# A helical minibinder against a ketosteroid isomerase-related protein

An arginine sits on a helix of the target, a bacterial ketosteroid isomerase-related protein. Its side chain offers a partner two kinds of chemistry: a positively charged tip for salt bridges and hydrogen bonds, and a hydrocarbon stem for packing. Nearby, the target's strands present a mixture of charged and aliphatic residues, and a loop carries a proline between two acids. The binder is a helical protein of 74 residues.

Target sequence: MKSAAQEILESANAEMAAGNPEGFLAYCTDDIRWEMVGDTLLVGKAAVLAWAKRTYAVAPPQFTADLWIVEHDWLAVHGEITVQDPERGPVHSKYCDLWRIRDGKLAELRAFAIEVA

Starting binder sequence: SRYRAALEAALKYKDSPFKAHRILVRFLSRLLEKGEISEEKYHELFEMVDAFFADYDGEGLEEFLEKLMEVIEQ

A model of the two together, with the target as the first chain:
């Protein structure tokens, strides 16, 4: 049986995969903290939206989730993601995302992504 | 100024624009986390950095960093 946290993130991710980052952000808190670990940090919906529109300008991301771990208001998701980079073409990564849920919304992301061949 | 060393770290990577871009964005995010800039200033600076690197051809980084520092300190 899926947790409520997993259902929220799956619904949000479906919007991003469909090319609708605004729809994803409707599942987020206004002060969403979006950390790409080892890379950068974005704060607030406007910053995340700007980043998503630039990063996914060619095509929406394609991703899978193959492992879910839920503990109270935290969840970890492991999977694979492919991003169509405007300069590099398809970029394939394995990821582990750590999410925090607050009041039924996505409040924090700590994303660990490693490019693979 | 107290920000100069961090901004000059980006200058070391003028021939590696992806790395220079990441250094500057992370620097801005750390300023925001420390409360040294407002959220509104963070978004202004974030847009300035993205716009500069969108057309970056290896020229003007030092001048841009000086301008960025001025805006940070407004």
């Amino acid at each position: 049986m899926k947790s409520a946290a997993q259902e929220i993130l799956e619904s949000a991710n479906a919007e991003m995969a469909a090319g609708n980052p605004e729809g994803f952000l409707a599942y987020c808190t206004d002060d969403i903290r979006w950390e790409m670990v080892g890379d950068t940090l974005l704060v607030g919906k406007a910053a995340v939206l700007a980043w998503a529109k630039r990063t996914y300008a060619v095509a929406p991301p394609q991703f899978t989730a193959d492992l879910w771990i839920v503990e109270h208001d935290w969840l970890a998701v492991h999977g694979e993601i492919t991003v169509q980079d405007p300069e590099r073409g398809p970029v394939h990564s394995k990821y582990c995302d750590l999410w925090r849920i607050r009041d039924g919304k996505l409040a924090e992301l700590r994303a660990f992504a490693i490019e693979v061949a | 100024s107290r920000y100069r060393a961090a901004l000059e770290a980006a200058l070391k990577y003028k021939d590696s624009p992806f790395k220079a871009h990441r250094i500057l964005v992370r620097f801005l995010s750390r300023l925001l986390e420390k409360g040294e800039i407002s959220e509104e200033k963070y978004h202004e600076l974030f847009e300035m950095v993205d716009a500069f690197f969108a057309d970056y051809d290896g020229e003007g980084l030092e001048e841009f960093l000086e301008k960025l520092m001025e805006v940070i300190e407004q």

Every structure and outcome described here is computed, and none rests on a binding measurement.

In the starting model, binder helix 2 meets the target's strands. Its R22 lies against target D39, S29 hydrogen-bonds to the backbone of target L41, L32 rests on target V43, and E33 pairs with target R33. From binder helix 3, F46 contacts target L42, and D50 forms a salt bridge with the helical arginine, target R54.

Each candidate carries one edit to the incumbent, the best design so far, and is compared with it. The starting design is the first incumbent.

## Helix 2 along the strands and loop

The first candidate, V25→S, ranks worse than the incumbent. Binder V25, in helix 2, only grazes target T40, yet with serine the model cannot place the binder reliably. So light a contact hardly explains the result. The nonpolar valine may instead help support the binder's own fold.

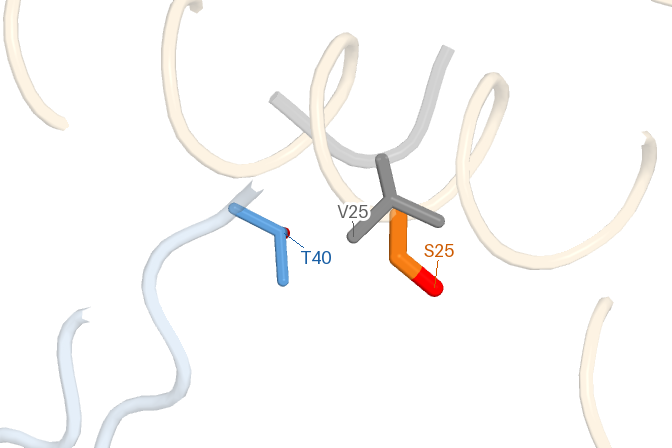
Binder edit V25→S near target T40, with the old side chain in gray, the new one in orange and the target's residues in blue. These views use one predicted model apiece and draw its polar contacts as dashes; the text goes by what most predictions agree on, which may be fewer bonds.

With R26→K, predicted binding is essentially unchanged. The binder's arginine brushes target E35, D39 and T40, while lysine brushes T40 and L41. Both side chains are long and positive, and neither is closely engaged, which probably makes them interchangeable here. A tie leaves the incumbent in place.

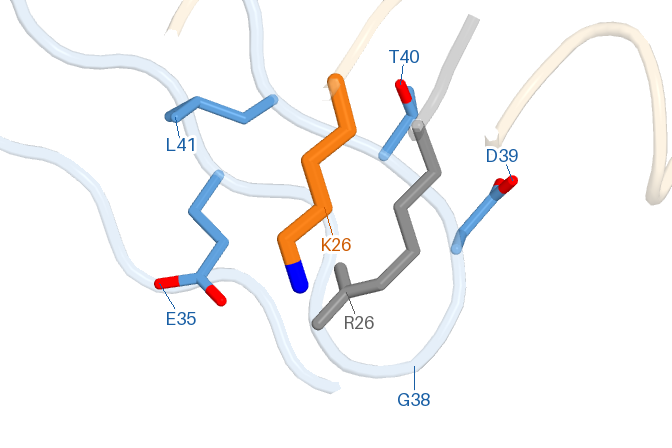
Binder edit R26→K beside target E35, G38, D39, T40 and L41.

The edit F18→M scores level with the incumbent. Binder F18, early in helix 2, has only a glancing contact with target E87 in the loop, and methionine finds no lasting partner. In this pose the ring appears to have little to lose.

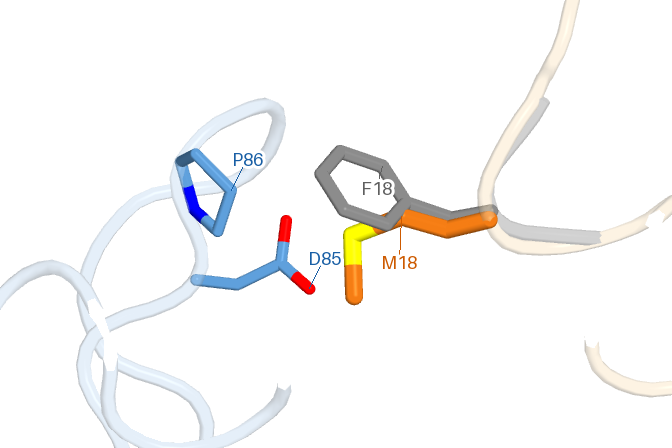
Binder edit F18→M near target D85 and P86, with the old binder laid onto the new pose.

The candidate carrying L32→W is disfavored by the calculation. Binder L32 sits against target V43, a natural pairing of two aliphatic groups, whereas the tryptophan variant has no well-defined placement. The large double ring may be more than this spot can accommodate.

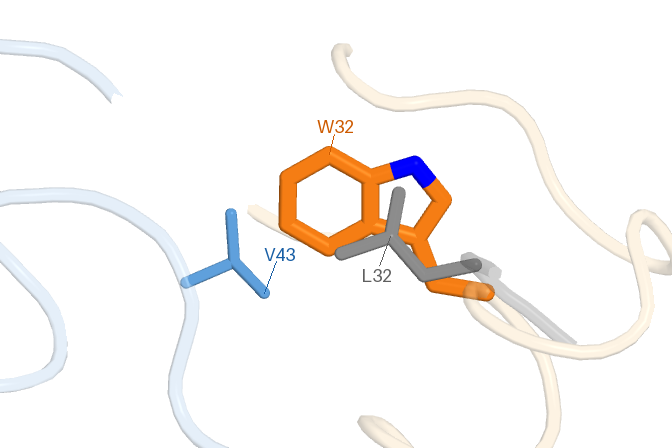
Binder edit L32→W beside target V43.

Back near the loop, F18→R ranks about the same as the incumbent. Arginine exchanges the faint contact with target E87 for a salt bridge to target D85, and binder H21 comes to lie against target R54. A positive group is a plausible match for an acidic loop, but an exposed ion pair competes with water and may yield little net benefit. The edit is not retained.

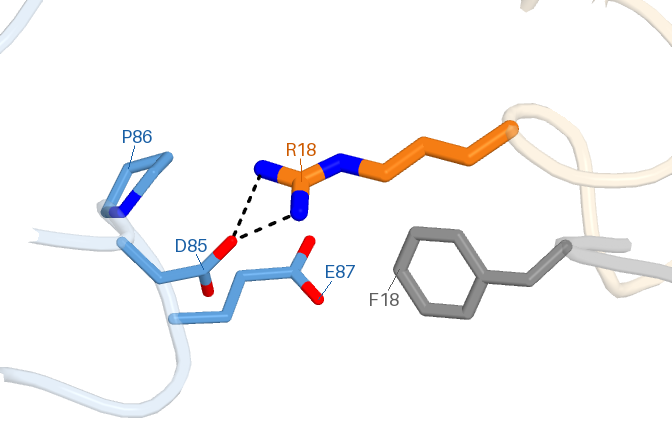
Binder edit F18→R with target D85, P86 and E87.

## Helices 2 and 3 across the strands

In helix 3, E47→K leaves predicted binding about where it was. Neither glutamate nor lysine keeps a contact with the target, which may be why the charge reversal is tolerated. Elsewhere, binder S16 and the backbone of F18 gain hydrogen bonds to target E87, and F18 meets target T55. Additional contacts in a model do not necessarily raise its rank.

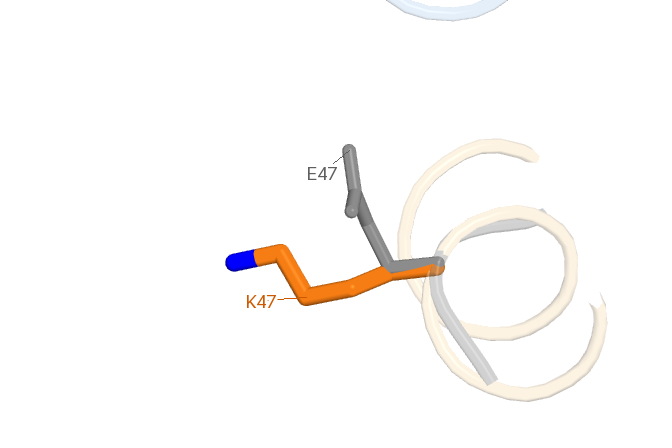
Binder edit E47→K, with the old binder laid onto the new pose and no target residue close enough to be drawn.

The edit Y42→R is predicted to destabilize the complex. Binder Y42, in helix 3, lightly touches target L42, V43 and A47, and its replacement leaves the docking uncertain. All three neighbors have nonpolar side chains, so they probably suit an aromatic ring better than a charged group.

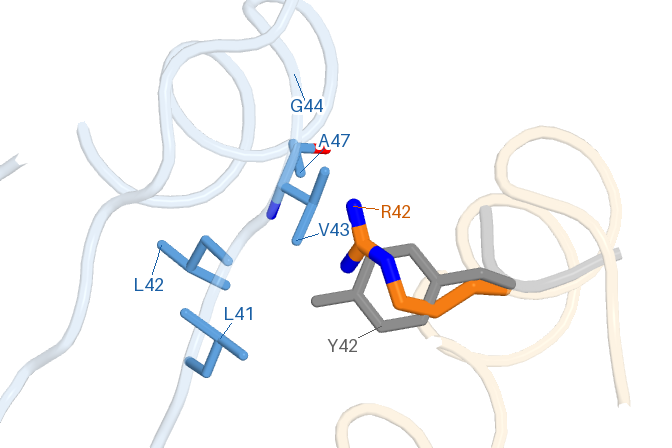
Binder edit Y42→R near target L42, V43 and A47, with the variant laid onto the earlier design's pose.

The calculation is indifferent to R22→K in helix 2. The binder's arginine lies against target D39, which lysine only just reaches. Meanwhile binder F18 and H21 settle against target R54, with H21 also forming a hydrogen bond to it. These gains may offset the looser contact, or keeping the positive charge may be enough.

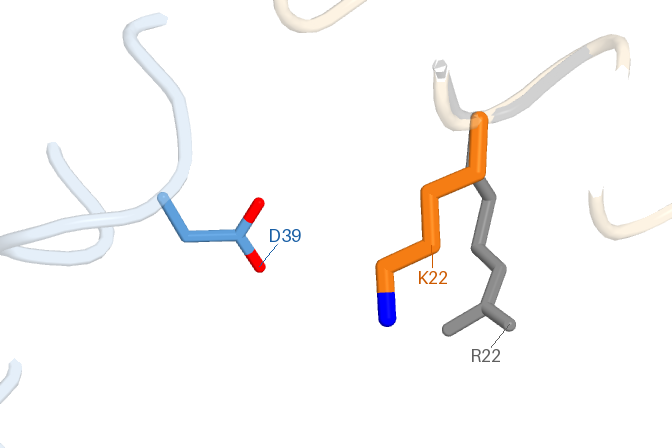
Binder edit R22→K beside target D39, with the old binder laid onto the new pose.

At the same position, R22→I scores below the incumbent. In place of a complex with arginine against target D39, the model offers no dependable arrangement. Taken with the lysine result, this suggests that a flexible, positive side chain suits the neighborhood of the aspartate better than a branched hydrocarbon does.

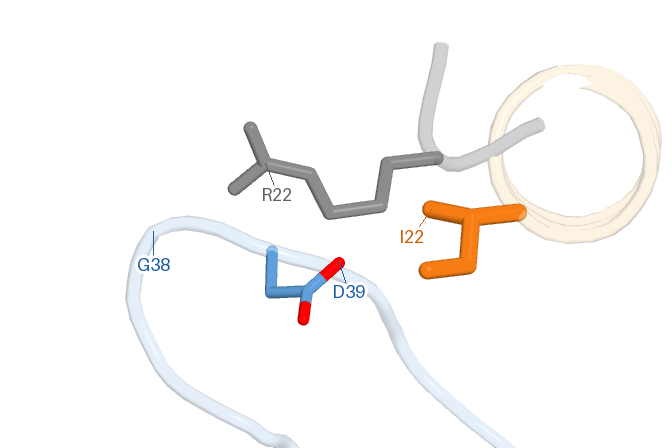
Binder edit R22→I near target G38 and D39.

With F46→A, predicted binding is reduced. The ring of binder F46 extends from helix 3 onto target L42, and the alanine variant cannot be positioned with confidence. A methyl group presumably leaves too much of that hydrophobic surface uncovered.

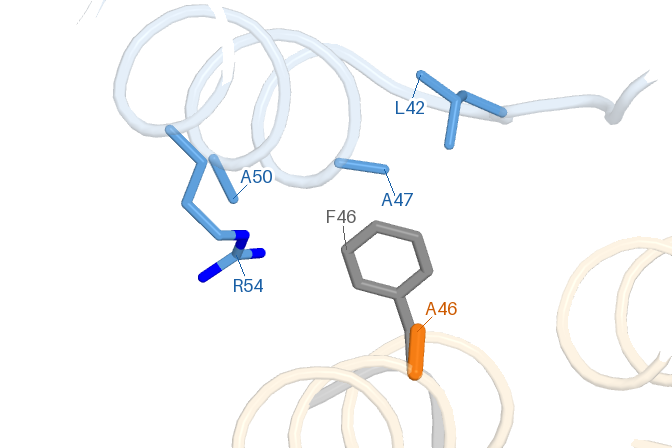
Binder edit F46→A among target L42, A47, A50 and R54, with the variant laid onto the earlier design's pose.

The candidate with L32→F ranks alongside the incumbent. Phenylalanine keeps the leucine's contact with target V43 and adds target L41, but the binder shifts. Binder F18 and H21 reach target R54, and R26 pairs with target D39, while binder R22 loses its packing on D39 and E33 loses its bridge to target R33. The gains and losses appear to cancel. Position 32 seems able to take a single ring by adjusting the pose, although tryptophan is disfavored. The starting design remains the incumbent.

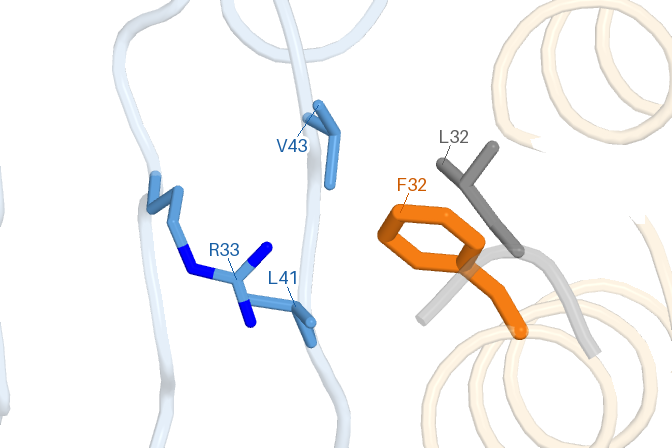
Binder edit L32→F with target R33, L41 and V43.

## Helix 3 opposite the target helix

The edit D50→T ranks worse. Binder D50 forms a salt bridge with target R54, and with threonine no convincing complex emerges. Loss of the negative charge is the likely cause, though threonine's branching near the backbone may also sit poorly in helix 3.

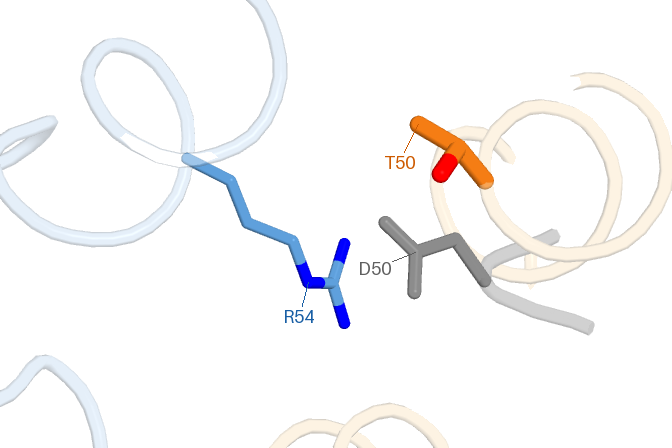
Binder edit D50→T beside target R54.

One helical turn along, A54→D ranks far better. Binder A54 has no persistent contact with the target, whereas the new aspartate forms a salt bridge with target R54 (the matching numbers are a coincidence). The pose shifts as well. Binder F18 now lies against target T55 and P86, and H21 hydrogen-bonds to target R54, while binder R22 gives up its packing on target D39 and E33 its bridge to target R33.

A second carboxylate near the arginine plausibly anchors this end of the interface, since a guanidinium group can donate hydrogen bonds in several directions. This candidate becomes the incumbent, and D54 is carried forward.

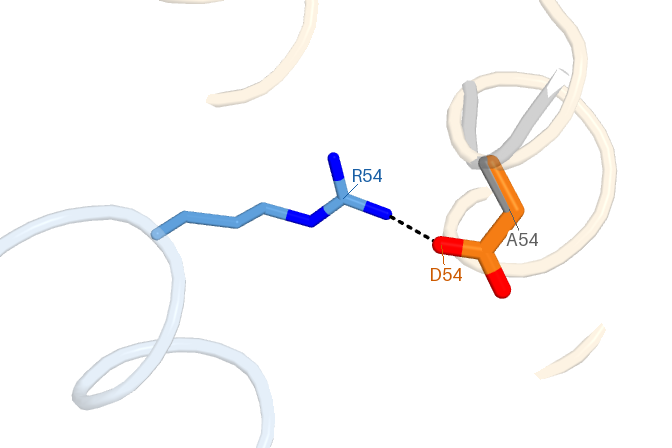
Binder edit A54→D beside target R54, with the old binder laid onto the new pose.

## Between the target helix and the loop

The candidate with F18→Y scores below the new incumbent. Binder F18 rests on target T55 and P86. Tyrosine keeps P86, trades T55 for target R54 and E87, and makes a backbone hydrogen bond to E87, while binder R22 gains a salt bridge to target D39. These contacts do not readily explain the decline, although accommodating the polar hydroxyl may carry a cost.

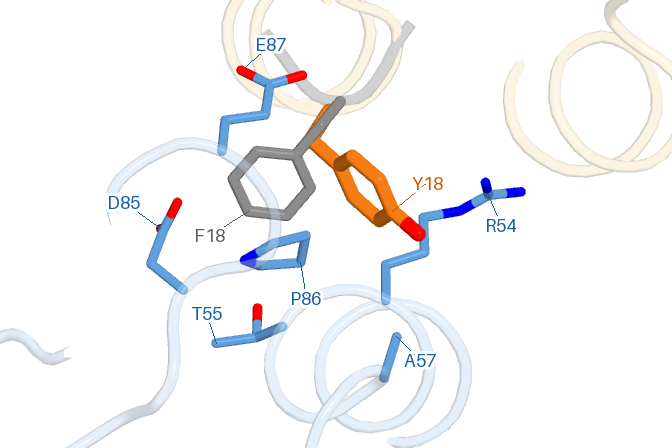
Binder edit F18→Y among target R54, T55, P86 and E87.

With F18→L, predicted binding is effectively unchanged. Leucine preserves the contact with target P86 and leans on target R54 in place of T55. A medium-sized hydrophobic group apparently serves as well as the ring, so aromatic character seems unnecessary here. The incumbent keeps F18.

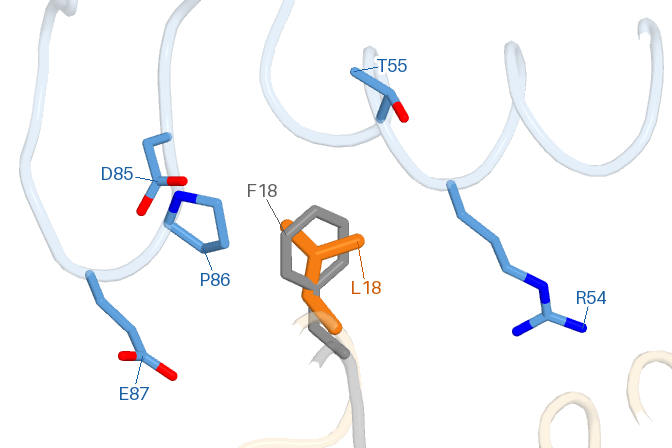
Binder edit F18→L near target R54, T55 and the loop residues D85, P86 and E87.

## Rings facing the target's helix and strand

In helix 3, F53→W is disfavored by the calculation. Both the old ring and the new one merely skim target R54, so the interface contacts offer no explanation. The larger side chain may disturb packing within the binder.

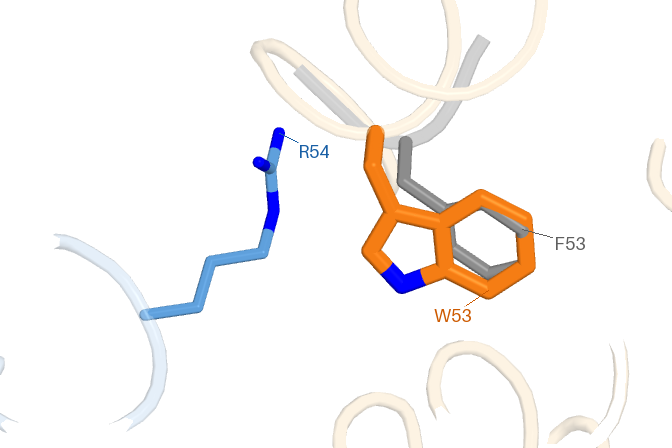
Binder edit F53→W near target R54.

The edit Y42→V scores far below the incumbent. In the current pose, binder Y42 both lies against target V43 and hydrogen-bonds to its backbone, a closer engagement than at the start. With valine, the model finds no trustworthy binding mode. Valine is nonpolar but short, and the arginine tried earlier is long but charged. Together they suggest that the site favors tyrosine's combination of reach, flat packing surface and hydroxyl group.

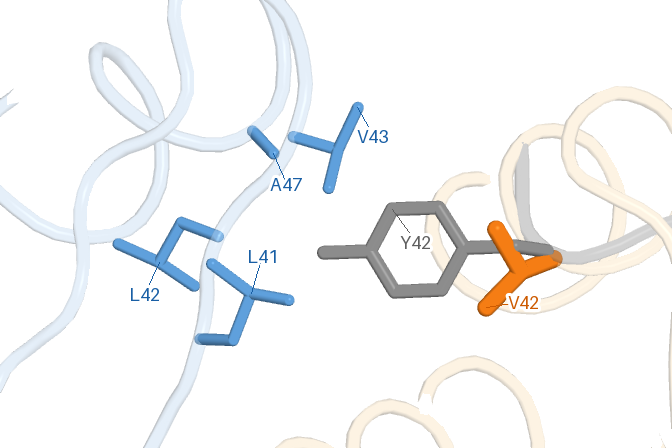
Binder edit Y42→V near target L41, L42, V43 and A47, with the variant laid onto the earlier design's pose.

The edit H21→F scores far above the incumbent. Binder H21, in helix 2, rests against target R54 and hydrogen-bonds to it. Phenylalanine cannot make that bond, but it keeps the packing and extends it to target A50 and W51. Binder D50 also gains contact with target A50, while S29 loses its hydrogen bond to the backbone of target L41.

The likely explanation is that the alanine, the tryptophan and the arginine's stem form a nonpolar patch, and covering it is worth more than the lost hydrogen bonds. This candidate becomes the incumbent.

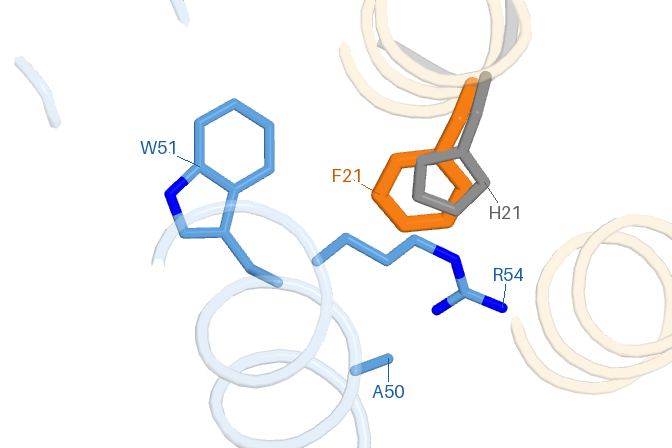
Binder edit H21→F with target A50, W51 and R54.

## The assembled interface

The best design overall combines A54→D and H21→F, and it ranks far better than the starting binder.

Final binder sequence: SRYRAALEAALKYKDSPFKAFRILVRFLSRLLEKGEISEEKYHELFEMVDAFFDDYDGEGLEEFLEKLMEVIEQ

Its interface is predicted with confidence. At the target helix, binder D50 and D54 both form salt bridges with target R54, and D54 also pairs with target K53. Binder F21 covers target A50, W51 and R54, with binder R22 now lying against W51 too. Binder F18 spans the helix and loop, touching target R54, T55, P86 and E87.

Along the strands, binder L32, Y42 and H43 gather around target V43, and Y42 retains its hydrogen bond to that residue's backbone. Binder F46 lies across target L42, A47 and A50, and S29 rests on target T40 and L41. Binder R26 and R30 engage target D39 through a salt bridge and a hydrogen bond to its backbone, respectively. Target R33 now pairs with binder E39, leaving binder E33 against target L41 and close to the like charge of target E35.

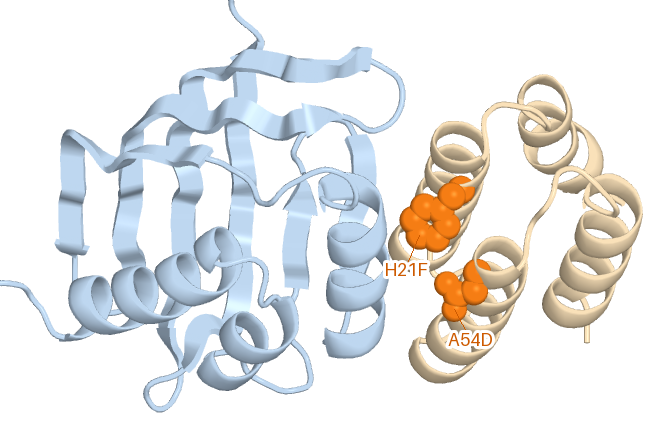
The whole final complex, with the target in pale blue, the binder in pale orange and the side chains that differ from the start, F21 and D54, as orange spheres.

## What the target surface asks of a binder

The predictions chiefly favor a binder that meets both the charged and the nonpolar character of target R54 and its surroundings. That means acidic side chains at binder positions 50 and 54, together with a hydrophobic ring at position 21 that reaches target A50 and W51. At target L42 and V43, they favor tyrosine at binder position 42, a sizeable hydrophobic residue such as phenylalanine at 46, and leucine or phenylalanine at 32.

Other binder positions allow more freedom. In the starting design, lysine is tolerated at 22, 26 and 47, as are methionine and arginine at 18. Once position 18 lies against target P86, phenylalanine and leucine rank alike, while tyrosine is disfavored.

The calculations argue against shortening the aromatic side chains at binder positions 42 and 46, placing arginine at 42, or replacing the charges at 22 and 50 with branched, neutral residues. They also disfavor tryptophan at 32 or 53 and serine at 25. Positions 25 and 53 scarcely contact the target, so even a residue with little direct part in the interface can affect predicted binding.